# Side-chain chemistry at a minibinder interface with FliM

A protein surface that mixes aromatic and polar side chains poses a double problem: a binder must cover the rings without stripping water from polar groups that it leaves unpartnered. The site examined here, on the flagellar motor switch protein FliM from Acidithiobacillus, was such a surface. All structures and outcomes described were computational predictions, and none was measured experimentally.

Target sequence: MRRGGGGGGQGRGQGGIRFGNEPGMRPAGMSLADEESMEQRMLAGTGNTDKRARHQHDQEVFHTLLRHHDQIQRELTRLPDGIRSLTTSANPEIVGLLHDHVPAMHHRLEENFGLRFWDPAFPEIFAQREKVRMEVTLVPNGVLVEETSEDPNVVILIQAHGIVVNLFVQRGFAQAQEVSPLPDNYQRVLGG

Starting minibinder, 63 residues: QPFGQFTPESVNFYSQAAKMTPEEIKKALAEFFKKHDVSEKEKEDMRFNVEIINQYKRDGLIR

Co-folded model of the target and the binder:
């Protein structure tokens, strides 16, 4: 009999996360409606973080790290309830990008601001986010991350994801073109 | 939720869409909207996500 962690659903307030009507991304023929007009202003930079610009920034940082993956070192330690990883570089510019990227990914996880949603392993991570504890420590030459869970099924996912990140460091863009493997013994909540 | 909700149905749609042409995706998305009870907000989120997939295909980041 399997027992997952009991920390079920977050009673999240609906803060009105809005999808953008940035030029070049809107559906054809879309017209303004009451809520839509409000949403357009928010997404076009009406005073809050522009979600499109934020995604583009995070993507540019990620792609730069992938382009220079050979200047990145990574040590992955398996924990009984997750992983610990130390990602470093001798290049201060790459360290600066790591200090941007890893906290940004932590922030995206907290907000359910997903990425690589065509690669089923990534939506699984975001679907399980309430059961993932992520501790990020910026260090002089890199970033230290601990990811843990009280749910044994989520531990399997966390550990698999840690290995996938190793592949991104090892292979750069070659890994970005691949679908990330999920272990057969991980019980998916989205993908079947 | 800038990319909207991910459900078993939408995740399966996106993984399949990654293997399709933009024209095939457009047809598949229309069929998805007919088959599933999807809010107008969810439709807009899915359309944006399809635009991202299509851009990644053009950039060579997915096949």
């Amino acid at each position: 009999m399997r027992r997952g962690g009991g920390g079920g659903g977050q009673g999240r307030g609906q803060g009105g996360i809005r999808f953008g009507n940035e030029p070049g991304m809107r559906p054809a023929g879309m017209s303004l409606a009451d809520e839509e007009s409000m949403e357009q202003r928010m997404l076009a930079g009406t005073g809050n973080t522009d979600k499109r610009a934020r995604h583009q920034h995070d993507q540019e940082v990620f792609h730069t790290l992938l382009r220079h993956h050979d200047q990145i070192q990574r040590e992955l330690t398996r924990l009984p309830d997750g992983i610990r990883s130390l990602t470093t570089s001798a290049n201060p510019e790459i360290v600066g990008l790591l200090h941007d990227h890893v906290p940004a990914m932590h922030h995206r996880l907290e907000e359910n601001f997903g990425l690589r949603f065509w690669d089923p392993a990534f939506p699984e991570i975001f679907a399980q986010r309430e059961k993932v504890r992520m501790e990020v420590t910026l260090v002089p030459n890199g970033v230290l991350v601990e990811e843990t869970s009280e749910d044994p099924n989520v531990v399997i996912l966390i550990q698999a994801h840690g290995i996938v990140v190793n592949l991104f460091v090892q292979r750069g863009f070659a890994q970005a073109q691949e679908v990330s493997p999920l272990p057969d013994n991980y019980q998916r909540v989205l993908g079947g | 939720q800038p990319f909207g909700q991910f459900t078993p149905e939408s995740v399966n749609f996106y993984s399949q869409a990654a293997k399709m042409t933009p024209e095939e995706i457009k047809k598949a998305l229309a069929e998805f909207f007919k088959k599933h009870d999807v809010s107008e907000k969810e439709k807009e989120d899915m359309r944006f996500n399809v635009e991202i997939i299509n851009q990644y295909k053009r950039d060579g980041l997915i096949r």

Each candidate was made from, and compared with, the best design so far, termed the incumbent. Replacements always refer to the binder.

## 1. N49V/E51S/L61F

N49V/E51S/L61F gave a large predicted loss in affinity. Binder N49 had rested against target F117, and binder L61 against target H63 and F173, while binder E51 had no stable partner. The candidate could not be placed reliably on the target, leaving the cause unresolved, and the starting design remained the incumbent.

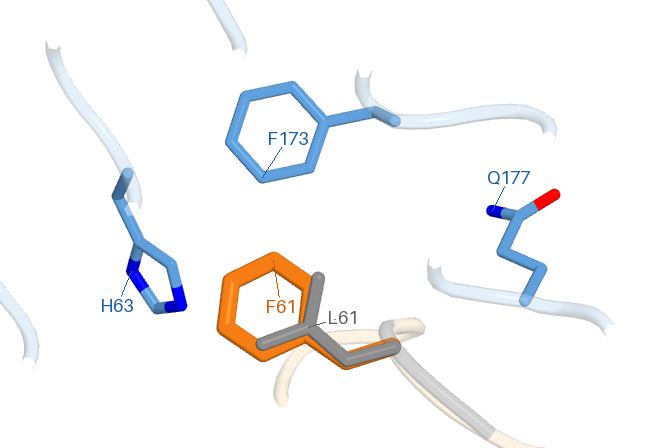
L61F overlaid on the earlier pose, with the old side chain gray, the new one orange, and target H63, F173 and Q177 blue. Only one of the repeated predictions is pictured each time, with dashes for its possible hydrogen bonds; a bond that most other predictions lack is treated as absent in the text.

## 2. Y56P

Y56P made predicted binding much weaker. The tyrosine, in binder helix 3, had lain against target Q59 and W118, and no dependable complex emerged without it. Proline both removed the ring and eliminated a backbone hydrogen-bond donor, so it may also have disturbed the helix.

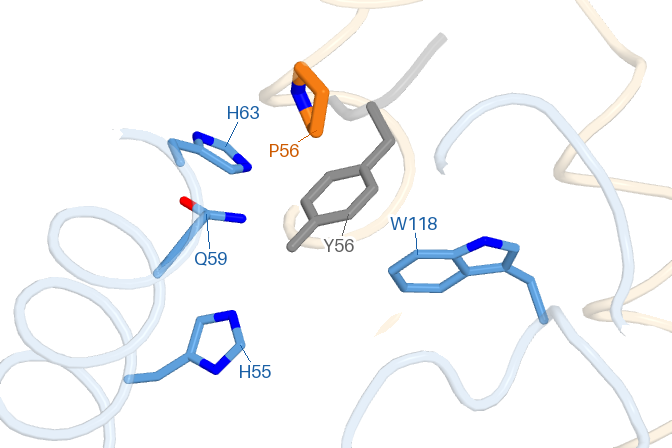
Y56P with target H55, Q59, H63 and W118.

## 3. P8I/R47I/F48V/L61Q

The computed affinity of P8I/R47I/F48V/L61Q sank below the incumbent's. In a changed pose, binder I47 reached target M42, and binder V48 kept target R52 while adding N48. However, binder I8 only grazed target L190 and A127, and binder Q61 gave up target H63 and F173. The new packing apparently did not repay these losses.

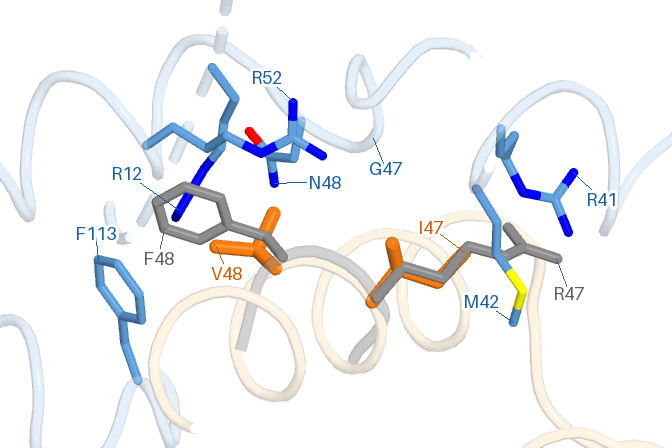
F48V and R47I near target M42, N48 and R52, with the old binder overlaid on the new pose.

## 4. P2L/F48M/I53F

The binding prediction for P2L/F48M/I53F was a large loss. Binder P2 had touched target K51 and F113, binder F48 target R52, and binder I53 target F117 and W118. With all these changed together and no trustworthy pose, no single replacement could be blamed.

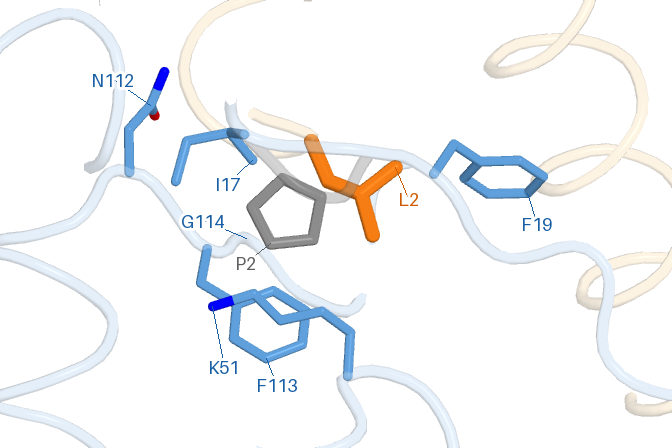
P2L overlaid on the earlier pose, near target K51, N112 and F113.

## 5. F48Y

F48Y was predicted to do essentially nothing to binding and was not retained. Either ring lay against target R52, suggesting that the aromatic face, which suits an arginine neighbour, mattered more than the added hydroxyl.

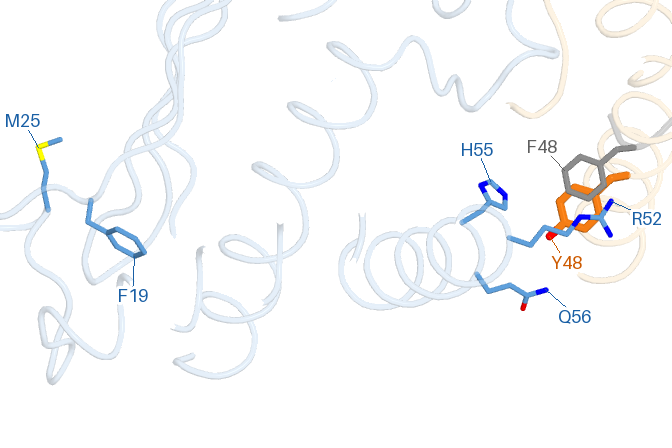
F48Y with target R52, H55 and Q56.

## 6. P2Q/K41F/N49I/I53Y

P2Q/K41F/N49I/I53Y was expected to leave the binder far less tightly bound. Binder K41 had no persistent contact, but the other positions had met target K51, F113, F117 and W118. No reliable pose was obtained. Enlarging binder residue 53 was again a possible, though unisolated, cause.

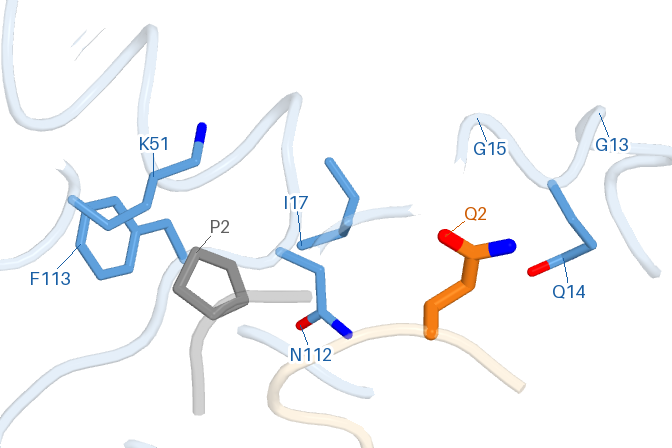
P2Q overlaid on the earlier pose, near target K51, N112 and F113.

## 7. I53W

I53W produced a large loss in computed affinity. The isoleucine, in binder helix 3, had fitted against target F117 and W118, and its replacement alone left the complex poorly defined. Together with the phenylalanine and tyrosine candidates, this suggested room for a branched aliphatic group but not for a ring.

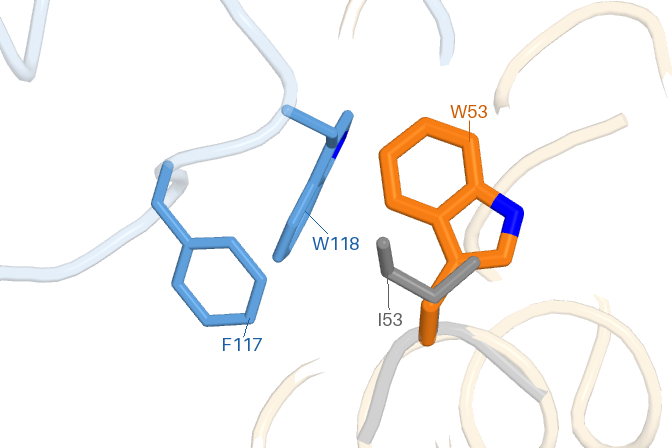
I53W overlaid on the earlier pose, beside target F117 and W118.

## 8. F3E/Y14F/S15A/Y56R

F3E/Y14F/S15A/Y56R made modelled binding much weaker, and no convincing pose remained. Charges replaced binder F3, which had met target H55, F113 and G114, and binder Y56, which had met target Q59 and W118. These were plausibly more disruptive than the milder helix 1 replacements, although their effects were not separated.

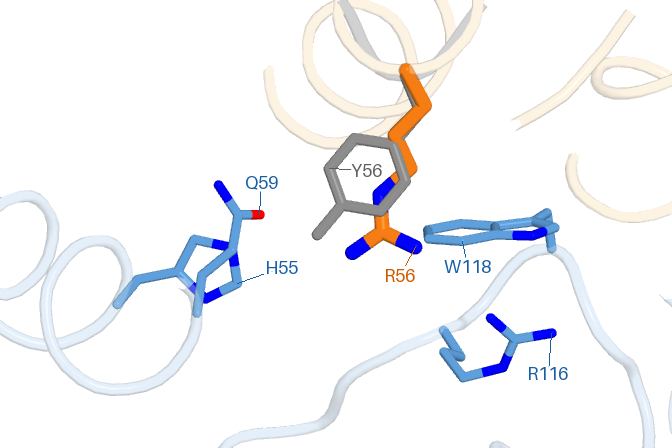
Y56R overlaid on the earlier pose, near target Q59, R116 and W118.

## 9. Y14R/K41M/E51D/I62V

The predicted affinity of Y14R/K41M/E51D/I62V fell far below the incumbent's. Binder Y14 and I62 had covered target F117 and W118 respectively, whereas binder K41 and E51 lacked regular partners. Poorer coverage of those rings was a possible explanation, but there was no dependable complex against which to check it.

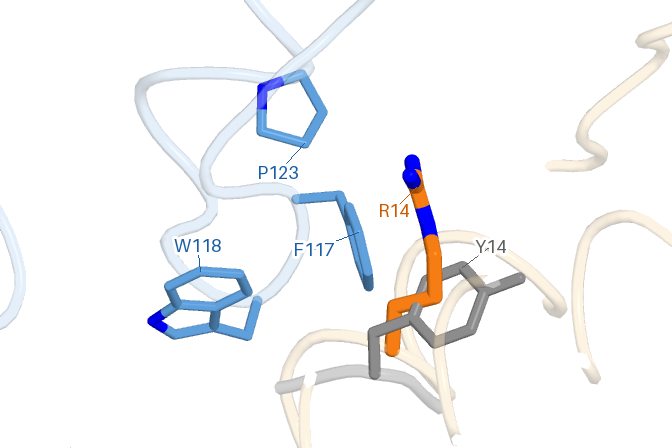
Y14R overlaid on the earlier pose, near target F117, W118 and P123.

## 10. A18L/R47Y/Y56F

For A18L/R47Y/Y56F, the prediction was a loss in binding. Binder L18 met target W118 as alanine had, and binder position 47 stayed unengaged. Binder F56 kept target W118 but lost Q59, hinting that the hydroxyl had suited this polar neighbour, though crowding by the leucine could also have contributed.

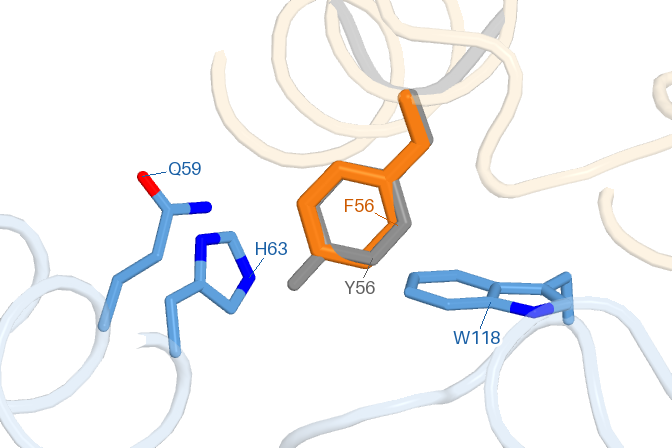
Y56F near target Q59, H63 and W118, with the old binder overlaid on the new pose.

## 11. I62L

I62L had no appreciable predicted effect on binding. Both isomers touched target W118 from the binder's C-terminal loop, which appeared tolerant of either branching pattern. Binder F3 additionally reached target K51, but the starting design remained the incumbent.

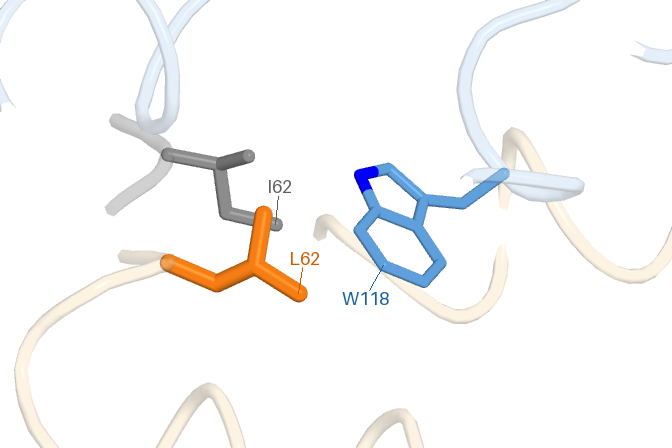
I62L beside target W118.

## 12. F6W/Y14R/K41M

F6W/Y14R/K41M was expected to bind more tightly and became the incumbent. Binder W6 kept phenylalanine's contacts with target F117 and P123, extended to G114, F126 and L190, and hydrogen-bonded to N112. Binder F3 and the G4 backbone also engaged target N112, while binder V11 lost target P120.

Binder R14 still met target F117, and binder M41 had no lasting contact. The indole, with its broader surface and hydrogen-bond donor, was therefore the likeliest source of the gain, although it was not tested alone.

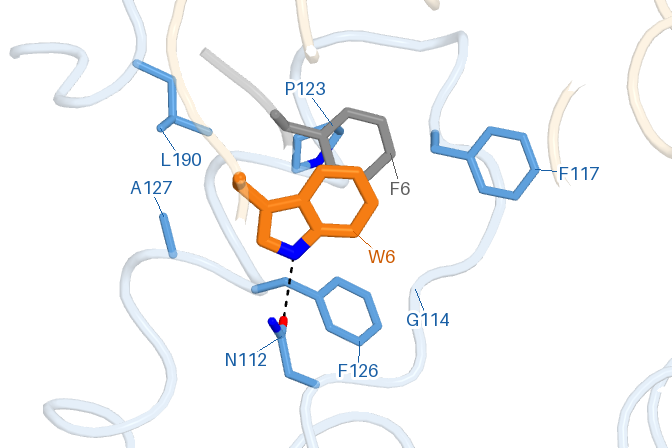
F6W with target N112, G114, F117, P123, F126 and L190.

## 13. R14Y

The reversion R14Y gave a predicted gain in affinity and was carried forward. Both side chains contacted target F117 from binder helix 1, but tyrosine presumably matched that ring better and avoided partly burying a charge. The preceding candidate thus appeared to have improved despite its arginine.

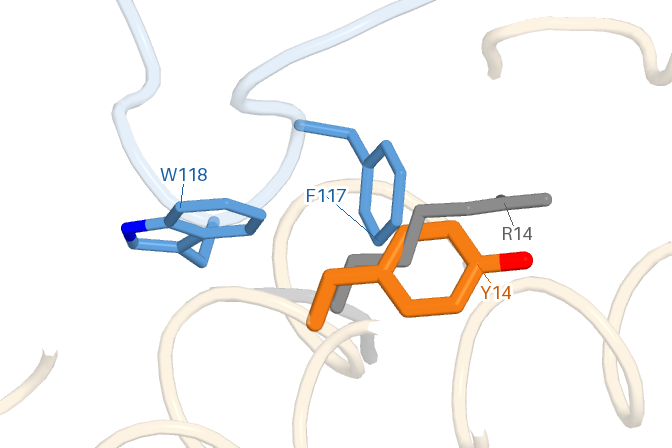
R14Y beside target F117 and W118.

## 14. F3T/S15L/F48I

F3T/S15L/F48I made predicted binding much weaker. In the incumbent, binder F3 had spanned target K51, E111, N112 and F113; threonine merely brushed N112. Binder I48 kept target R52 and added N48 but lost K51, H55 and F113, and binder W6 lost target L190.

Binder L15 did settle against target W118 and P120, and binder E44 formed a salt bridge with target R52. These additions seemingly could not offset removal of the rings.

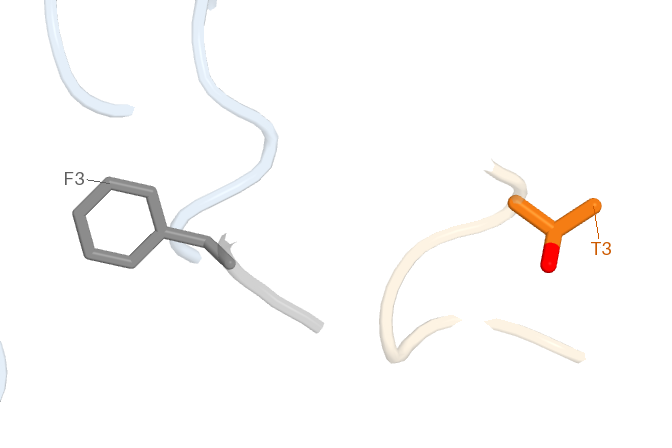
F3T with the old binder overlaid on the new pose and no target residue near enough to draw.

## 15. F3Y/S10N/M41K/Y56D

The computed affinity of F3Y/S10N/M41K/Y56D rose above the incumbent's, and all four replacements were retained. Binder Y3 preserved the ring's packing and added a hydrogen bond to target R54. Binder Y56 had rested on target Q59 and W118 and hydrogen-bonded to H63; aspartate instead hydrogen-bonded to Q59 and W118, whose amide and indole can donate to a carboxylate.

Binder D59 and L61 gained packing against target H63, while binder F48 lost target H55. Since binder positions 10 and 41 remained unengaged, the gain probably arose at position 3, position 56 or both.

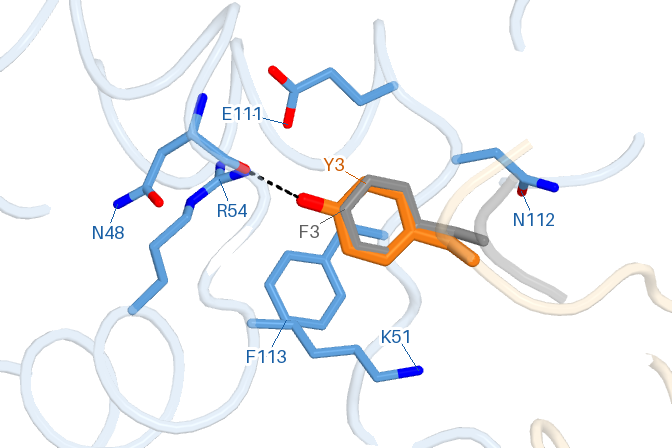
F3Y with target K51, R54, E111, N112 and F113.

## 16. D59E

The binding prediction for D59E was essentially no change, and the incumbent stood. The longer side chain kept its packing against target H63 and added a hydrogen bond to it, while binder L61 reached target F62. The contacts did not explain why these additions brought no benefit.

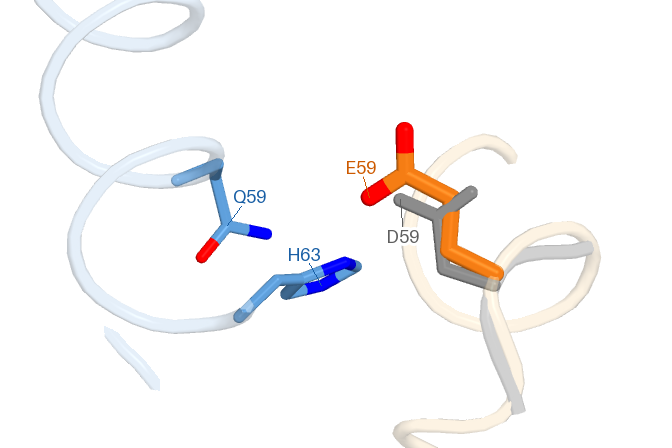
D59E beside target Q59 and H63.

## 17. T7K/D59E/I62L

T7K/D59E/I62L was expected to leave the binder less tightly bound. Binder K7 lost threonine's glancing contact with target L190, binder E59 only skimmed target Q59, H63 and F173, and binder L62 kept target W118. Binder Y3 left target K51, R54 and E111 for A127, V189 and L190.

Because D59E and I62L had each been neutral alone, the latter in an earlier design, T7K may have rearranged the N-terminal loop. A combined effect remained possible.

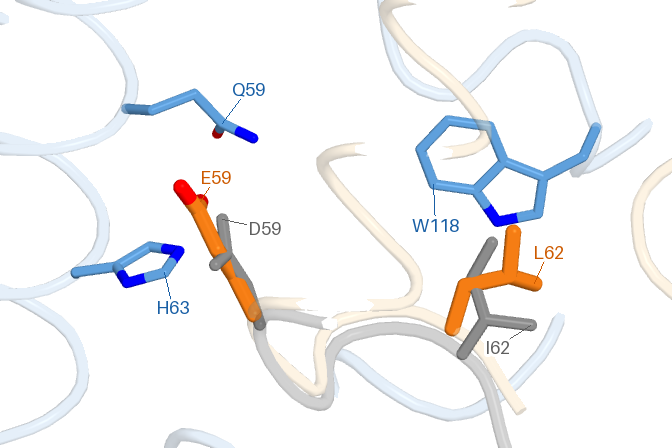
D59E and I62L with target Q59, H63 and W118.

## 18. Y3P/V11I/L61I

Y3P/V11I/L61I was predicted to reduce binding and was discarded. Proline retained neither the tyrosine's packing nor its hydrogen bond to target R54. Binder I11 still met target P123, and binder I61 kept target F173 while exchanging H63 for W118 and A176. Loss of the ring was the most plausible cause, though it was not isolated.

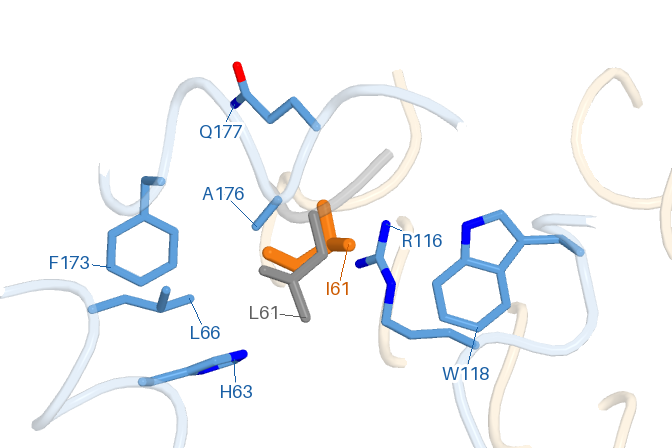
L61I with target H63, W118, F173 and A176.

## The resulting design and the preferences of the site

Candidate 15 was the best overall. It differed from the start by F3Y/F6W/S10N/Y56D, had a confidently modelled interface, and was predicted to bind far better.

Final sequence: QPYGQWTPENVNFYSQAAKMTPEEIKKALAEFFKKHDVSEKEKEDMRFNVEIINQDKRDGLIR

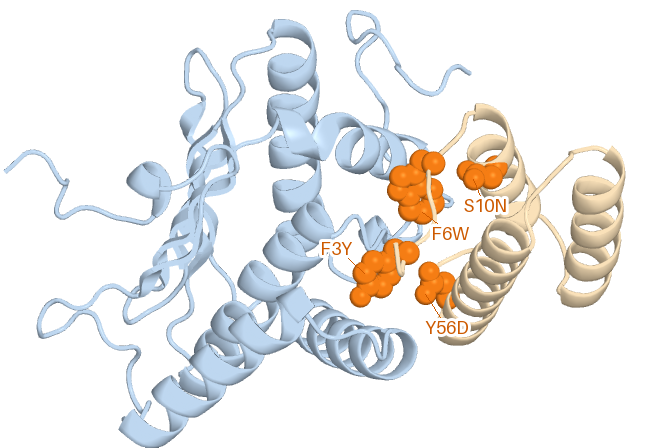
The final complex, with the target pale blue, the binder pale orange, and side chains differing from the start shown as orange spheres.

The predictions favored close, largely nonpolar coverage of target F117 and W118, supplied by binder Y14, A18, N49, I52, I53 and I62. Tyrosine was preferred to arginine at binder position 14, every aromatic tried at 53 accompanied a large predicted loss, and 62 accepted either isoleucine or leucine.

Around this core, they favored rings able to hydrogen-bond in the N-terminal loop: binder Y3 against target F113 and R54, and binder W6 against target P123 and N112. Binder position 48 accepted phenylalanine or tyrosine against target R52. Toward the C terminus, the preferred design offered a hydrogen-bond acceptor, D56, to target Q59 and W118, and a leucine, L61, to target H63 and F173. Most of these preferences were inferred from grouped replacements.

The clearest changes to avoid, on the predicted evidence, were tryptophan at binder position 53, proline at 56 and arginine at 14. Removing the ring at 3 or 48 was also consistently associated with weaker predicted binding, even when new contacts formed elsewhere.